Mutating a minibinder against flavin reductase

The target is flavin reductase from Krasilnikovia cinnamomea, possibly just one domain of it: MTASSPDEHVGQRPTWLCRACAQPWPCPDARRELLQEFQGFTSVLTIYLSAQMCEAIQDFALHHDAPPPNLYQRFLGWVRSPESGEEPSA

The starting binder has 64 residues: SRMTEKNFEEYMSEFVQAMSFMVKVLIDDGVFDPKNPEDVKIVGDWIMERLERNLKVFSPKMNQ

Predicted structure:
Amino acid sequence: MTASSPDEHVGQRPTWLCRACAQPWPCPDARRELLQEFQGFTSVLTIYLSAQMCEAIQDFALHHDAPPPNLYQRFLGWVRSPESGEEPSA
Amino acid sequence: SRMTEKNFEEYMSEFVQAMSFMVKVLIDDGVFDPKNPEDVKIVGDWIMERLERNLKVFSPKMNQ
Repeated sequence: MTASSPDEHVGQRPTWLCRACAQPWPCPDARRELLQEFQGFTSVLTIYLSAQMCEAIQDFALHHDAPPPNLYQRFLGWVRSPESGEEPSA
Repeated sequence: SRMTEKNFEEYMSEFVQAMSFMVKVLIDDGVFDPKNPEDVKIVGDWIMERLERNLKVFSPKMNQ
């Protein structure tokens, strides 16, 4: 059963929490899906995530919150070094 | 209203890291040639546009 709605791991603005799992976006599932979708196109993925981080900074600044720590690592730090130890079932 | 200065320094540090990483990825993947003035202009304009948008959010009104 491949329902298309509540399993989408997309960031909700202005909080940038994942719609599906409420973790900070990009959540672990979103990272895996993005790496698969952009396989062989790391440059495009990196440009996309950089733009998203800029939008998140704007959203966080407009709400007068201190920034969450490590935004660079959160949005971009995993693109060339995917999280290890996660074993996708075959 | 004075929280923006400390937040600005933290956000700018994160922004610089992100842009540096992006440029490095583009160079390493052969998408961006730093010896090509056209590539430098395109990527530079892209970065400057986002910098300006973020700066407007932090536009200091300290002397108003």

The site covers a helical stretch of the target from T42 to L62, the loop from H64 to N70, the helical residues L71, Y72 and L76, and R80 in a later loop. The binder meets it with two helices. All structures and binding changes here are a model's predictions, not observations. Each candidate is made from, and compared with, the best design so far, called the parent.

1. Is predicted binding to the target increased, decreased or unchanged by V57I? Essentially unchanged. On the binder's second helix, valine and isoleucine both rest against the target's Q58, A61 and L62. The extra carbon appears to fit without reaching anything new, and the starting design remains the parent.

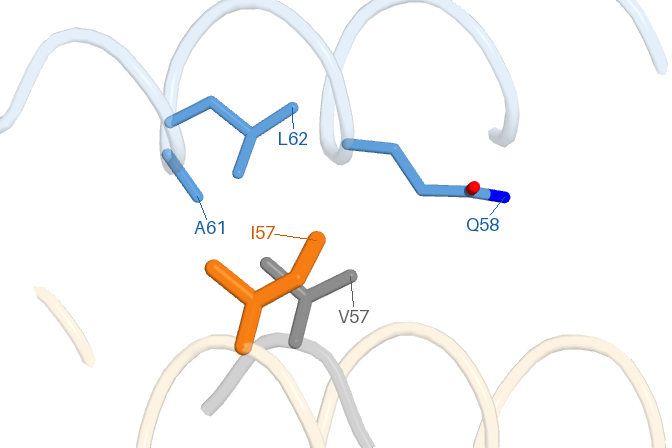
V57I beside the target's Q58, A61 and L62, with the old side chain gray, the new one orange and target residues blue. Throughout, dashed lines are the polar contacts of just the one model drawn; the discussion ignores those that don't recur across predictions.

2. Does F58Y make the binder a weaker predicted binder of the target? Yes, weaker. F58, on the second helix, lies against the target's I57 and A61. Tyrosine keeps no stable contact, and the binder's neighboring V57 loses the target's A61. A polar hydroxyl probably suits this nonpolar spot poorly, and the mutation is dropped.

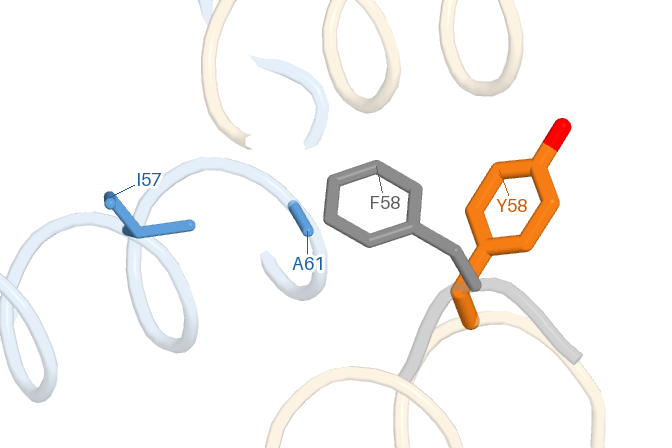
F58Y with the target's I57 and A61.

3. Claim: the R53K variant and the parent are predicted to bind about equally. True or false? True. R53, on the second helix, forms a salt bridge with the target's E55, whereas lysine only grazes E55 and Q58. The binder's F21 also loses the target's V79. The salt bridge seems to contribute little, and the parent stays.

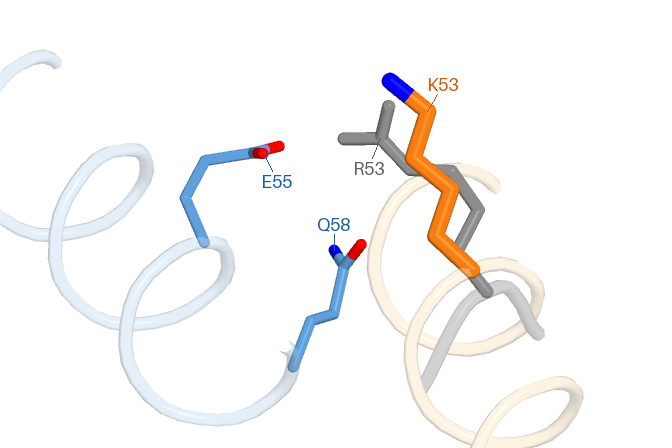
R53K with the target's E55 and Q58.

4. Is the F21L variant predicted to be a weaker or stronger partner for the target? Much weaker, it appears. From the first helix, F21 reaches the target's T46, Y72, L76, V79 and R80. Leucine is also hydrophobic but probably cannot fill the space of the broad ring. The candidate has no reliable modelled placement, so its contacts are unknown, and it is discarded.

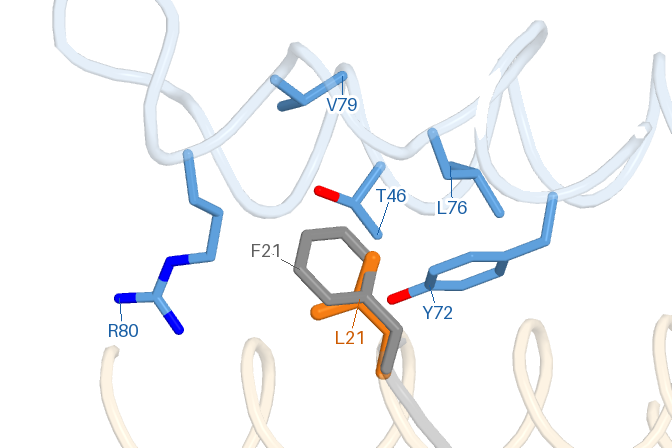
F21L with the target's T46, Y72, L76, V79 and R80.

5. Does M22F enhance predicted binding to the target? No, it reduces it sharply. Both side chains reach from the first helix to the target's T46 and I47, so the contacts do not explain the loss. Perhaps flexible methionine fits where a rigid ring crowds its neighbors. M22 stays.

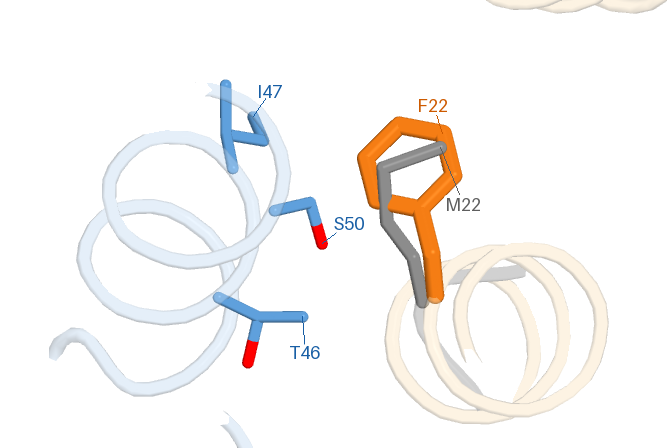
M22F with the target's T46, I47 and S50.

6. What happens to predicted binding when the binder carries Y11L+V25G? It deteriorates greatly. Both mutations shrink first-helix side chains. Y11 spans the target's I57, F60, A61, P67 and L71, while leucine keeps only I57 and P67. V25 sits against the target's T42, S43, T46 and R80, while glycine just brushes R80. The binder's D28 also loses its salt bridge to R80. Either mutation could be responsible, and neither is kept.

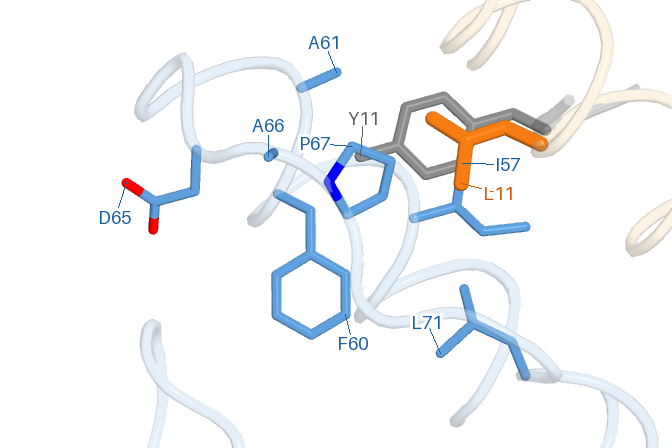
Y11L with target residues including I57, F60, A61, P67 and L71.

7. Does V31Y leave predicted binding increased, decreased or unchanged? Decreased. V31, in a binder loop, hardly reaches the target's S43. Tyrosine does settle against S43, but the binder's L26 loses its own contact there. The large ring may simply displace a useful neighbor, and the parent is retained.

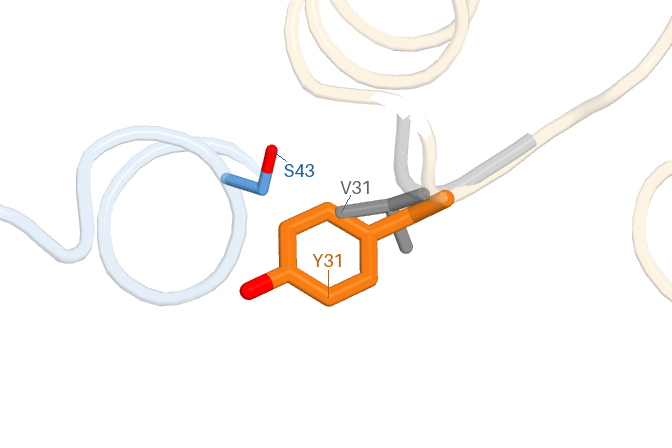
V31Y with the target's S43.

8. Is the binder expected to bind more weakly with N7W+Q17F? Yes, more weakly. On the first helix, N7 hydrogen-bonds to the backbone of the target's D65 and touches P67. Tryptophan lies along D65, A66 and P67 but gives up that bond. F17 meets the target's Y72, as Q17 does. The binder's E14 loses its contact with the target's N70 and its hydrogen bond to the L71 backbone. The lost polar contacts may outweigh the added aromatic surface, and the pair is dropped.

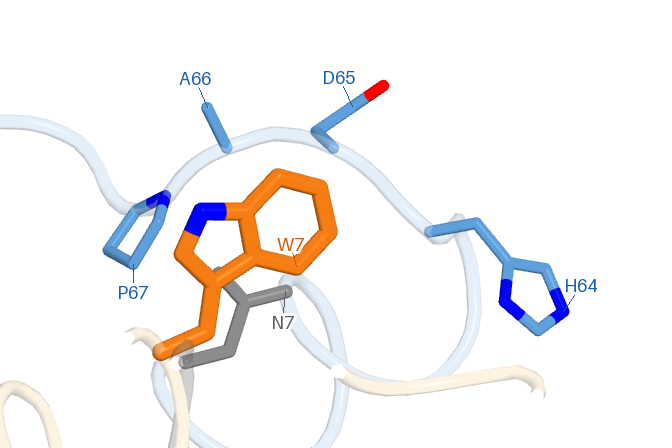
N7W with the target's H64, D65, A66 and P67.

9. Claim: the Y11F variant and the parent have about the same predicted binding. True or false? False; the variant binds worse in the model. Phenylalanine keeps the target's I57 but loses F60, A61, P67 and L71. Only the hydroxyl has been removed, so it may help seat the ring against this patch. Y11 stays.

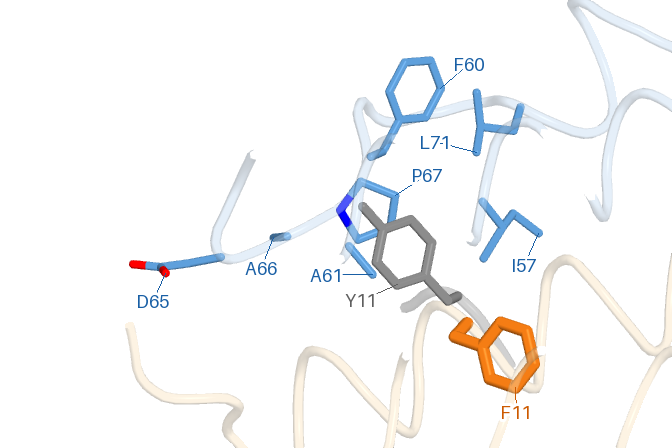
Y11F with target residues including I57, F60, A61, P67 and L71.

10. In the model, is the N54L variant a weaker or stronger partner for the target? Stronger, it appears. N54, on the second helix, hydrogen-bonds to the target's Q58. Leucine gives that up and leans on the target's I57. Covering this nonpolar side chain is probably worth more than a hydrogen bond that water can replace. This candidate becomes the parent.

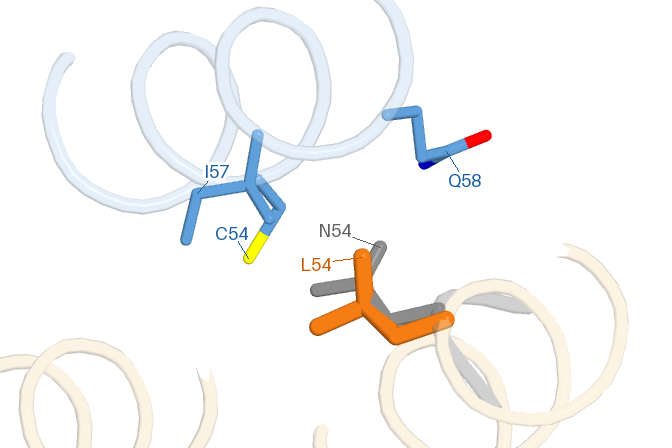
N54L with the target's C54, I57 and Q58.

11. Is A18K+V25L predicted to enhance binding? No, it is predicted to reduce binding severely. On the first helix, small A18 faces the target's M53, and V25 fits against T42, S43, T46 and R80. Lysine may bring bulk and charge into a nonpolar spot, and leucine may be the wrong shape. The model cannot place this candidate with confidence, and the two effects cannot be separated. The parent stays.

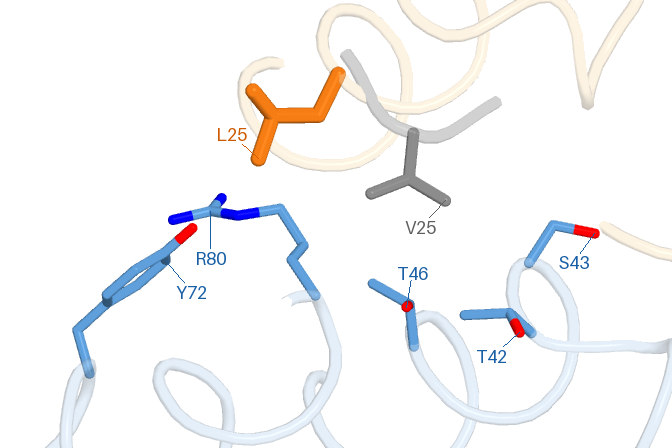
V25L with the target's T42, S43, T46, Y72 and R80.

12. What is expected to happen to binding with S1M? It probably deteriorates. S1, at the binder's N-terminus, only skims the target's H64, and methionine finds no lasting contact. So small a contact change does not explain the result. The mutation is not kept.

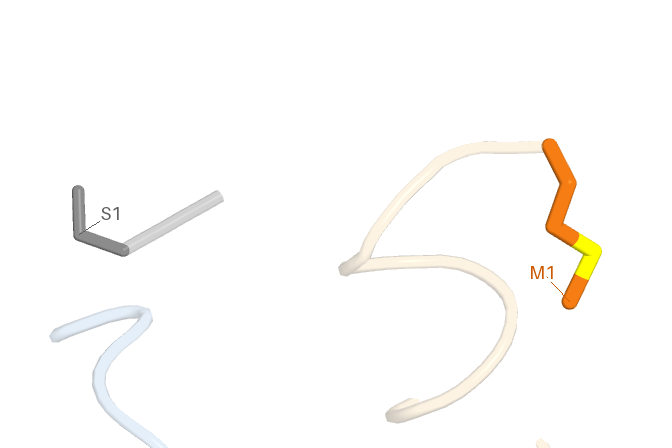
S1M, with the old binder laid onto the new pose and no target residue close enough to be drawn.

13. With D28E+D29T, is predicted binding increased, decreased or unchanged? Greatly decreased. Near the end of the first helix, D28 forms a salt bridge with the target's R80, and D29 hydrogen-bonds to the backbone of the target's S43. Glutamate keeps the charge but lengthens the side chain, while threonine removes a charge. Either could upset closely spaced polar contacts, though the modelled complex is too uncertain to show how. Both aspartates stay.

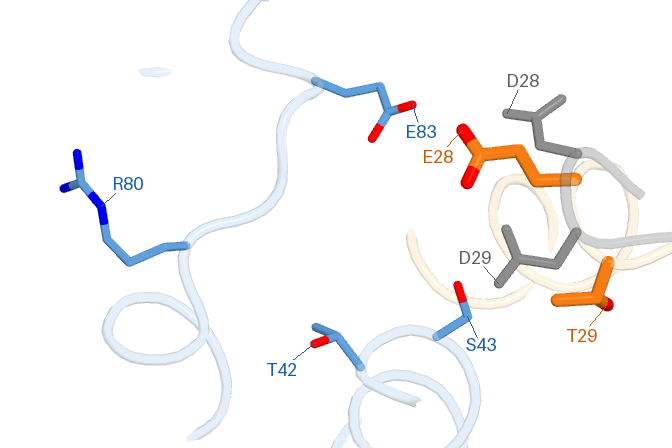
D28E+D29T with the target's T42, S43, R80 and E83.

14. Does Q17F+V57H make this a weaker binder in the model? Yes, far weaker. F17 still meets the target's Y72, while H57 keeps the target's Q58 and A61 but loses L62. The binder's Y11 gains hydrogen bonds to the backbone of the target's F60 and A61 but leaves L71, and the binder's L54 leaves the target's I57. Nonpolar packing seems to suffer. Neither mutation is tested alone, so the cause is unresolved, and both are dropped.

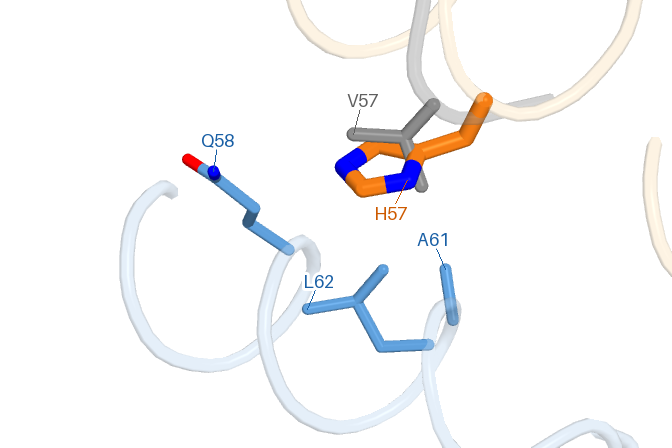
V57H with the target's Q58, A61 and L62.

15. Claim: the A18I+L54N variant and the parent should bind about equally in the model. True or false? False; the variant is predicted to bind far worse. N54 regains its hydrogen bond to the target's Q58 but gives up the target's I57, undoing the earlier gain. I18 reaches beyond the target's M53 to S50, Y72 and L76, while the binder's V25 and D29 stop packing against the target's S43. The size of the drop suggests that isoleucine adds a cost, perhaps by wedging the helix away. The parent stays.

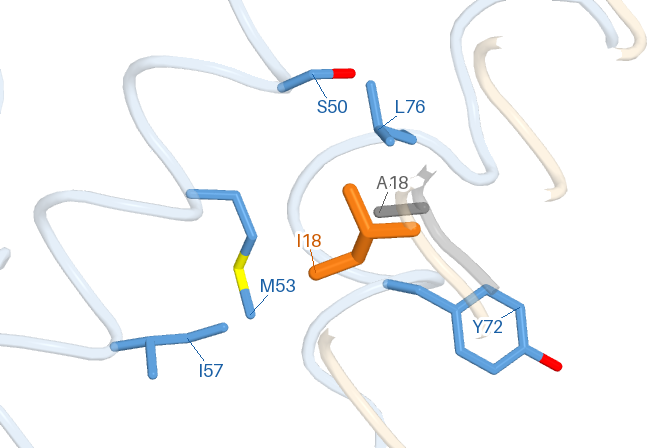
A18I with the target's S50, M53, I57, Y72 and L76.

16. Is the N7E+V57I variant expected to be a weaker or stronger partner for the target? Stronger, it appears. E7 touches the target's P67, as N7 does in this parent. The binder's I57 keeps the target's Q58 and L62 but leaves A61. The binder's K61 now rests on A61 and hydrogen-bonds to the target's H64, which may account for the gain. V57I alone makes little difference in the starting design, hinting at N7E or the combination, but N7E is not tested alone. Both join L54 in the new parent.

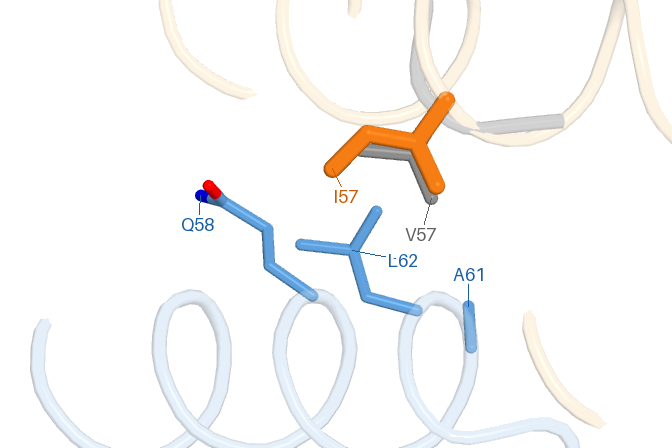
V57I with the target's Q58, A61 and L62.

17. Does D29P enhance binding in the model? No, it reduces it drastically. D29 sits against the target's S43 and hydrogen-bonds to its backbone. Proline has no side-chain group to make that bond and may also distort the end of the first helix. No dependable binding arrangement emerges, so this explanation is tentative. D29 stays.

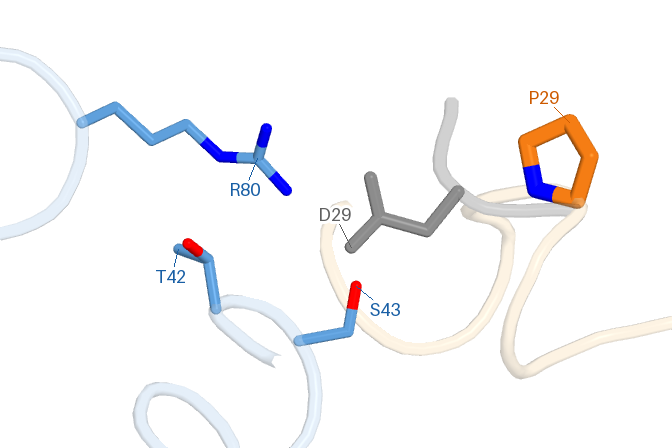
D29P with the target's T42, S43 and R80.

18. What happens to predicted binding when the binder carries Q17K+K24E? It probably stays level. K17 keeps the contact with the target's Y72. K24E, also on the first helix, removes a positive charge near the target's R80, but the glutamate scarcely reaches R80. The binder's E10 and F21 gain the target's P67 and V79 respectively, while E14 loses the target's N70 and K61 loses its bond to H64. These changes may cancel, and the parent is retained.

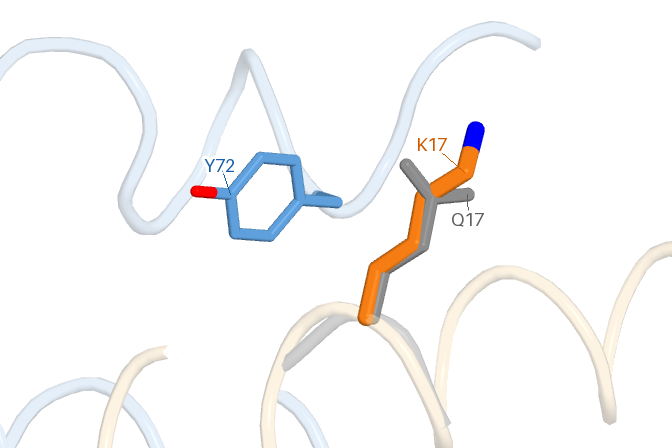
Q17K with the target's Y72.

19. Is predicted binding increased, decreased or unchanged by A18G+P60A? About unchanged. G18 only lightly touches the target's S50, M53, Y72 and L76, and the binder's M22 now reaches S50. Position 60, on the second helix, has no stable target contact with either residue. The binder loses E14's hydrogen bond to the target's N70 and R53's salt bridge to E55 at no evident net cost. Less bulk at position 18 seems tolerable, at least in this pair. The parent stays.

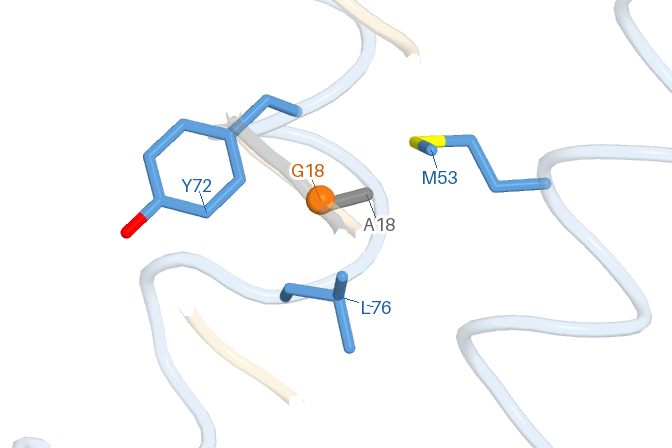
A18G with the target's M53, Y72 and L76.

The best design overall is candidate 16, which carries N7E+N54L+V57I. It is predicted to bind far better than the starting design, and its interface is modelled with confidence.

Its sequence is: SRMTEKEFEEYMSEFVQAMSFMVKVLIDDGVFDPKNPEDVKIVGDWIMERLERLLKIFSPKMNQ

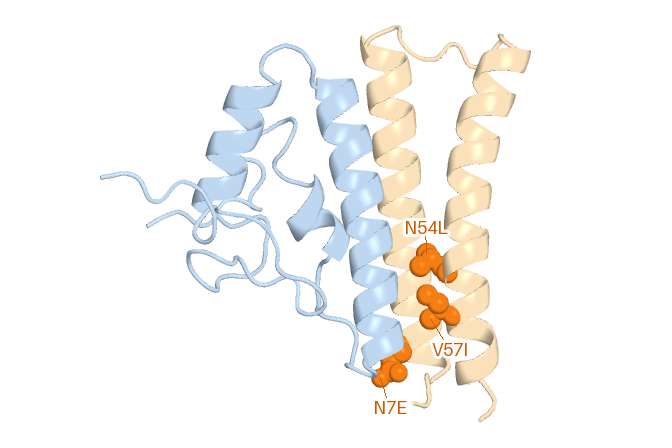
The whole final complex, with the target pale blue, the binder pale orange and the side chains that differ from the start as orange spheres.

What does this target want from a binder? Along the first helix, the predictions favor closely fitted side chains: tyrosine at 11 against the target's I57, F60, P67 and L71, phenylalanine at 21 against T46, Y72, L76 and R80, and flexible methionine at 22 against T46 and I47. Evidence mostly from paired mutations also favors a small residue at 18, valine at 25, and aspartates at 28 and 29 facing the target's R80 and S43. In the final model, the binder's E14 adds hydrogen bonds to the target's backbone from N70 to Y72.

On the second helix, the predictions favor nonpolar packing around the target's I57 to L62, with leucine at binder position 54, valine or isoleucine at 57, and phenylalanine at 58. Glutamate at 7 is favored alongside isoleucine at 57, while the salt bridge from R53 appears dispensable.

The predictions argue against removing the hydroxyl at 11 or adding one at 58, leucine at 21, proline at 29, methionine at 1, and aromatic rings at 22 or 31. Bulk at 18 and phenylalanine at 17 are suspect, though each appears only in pairs. Several candidates gain contacts yet lose predicted binding, so the model seems to favor fit over sheer contact.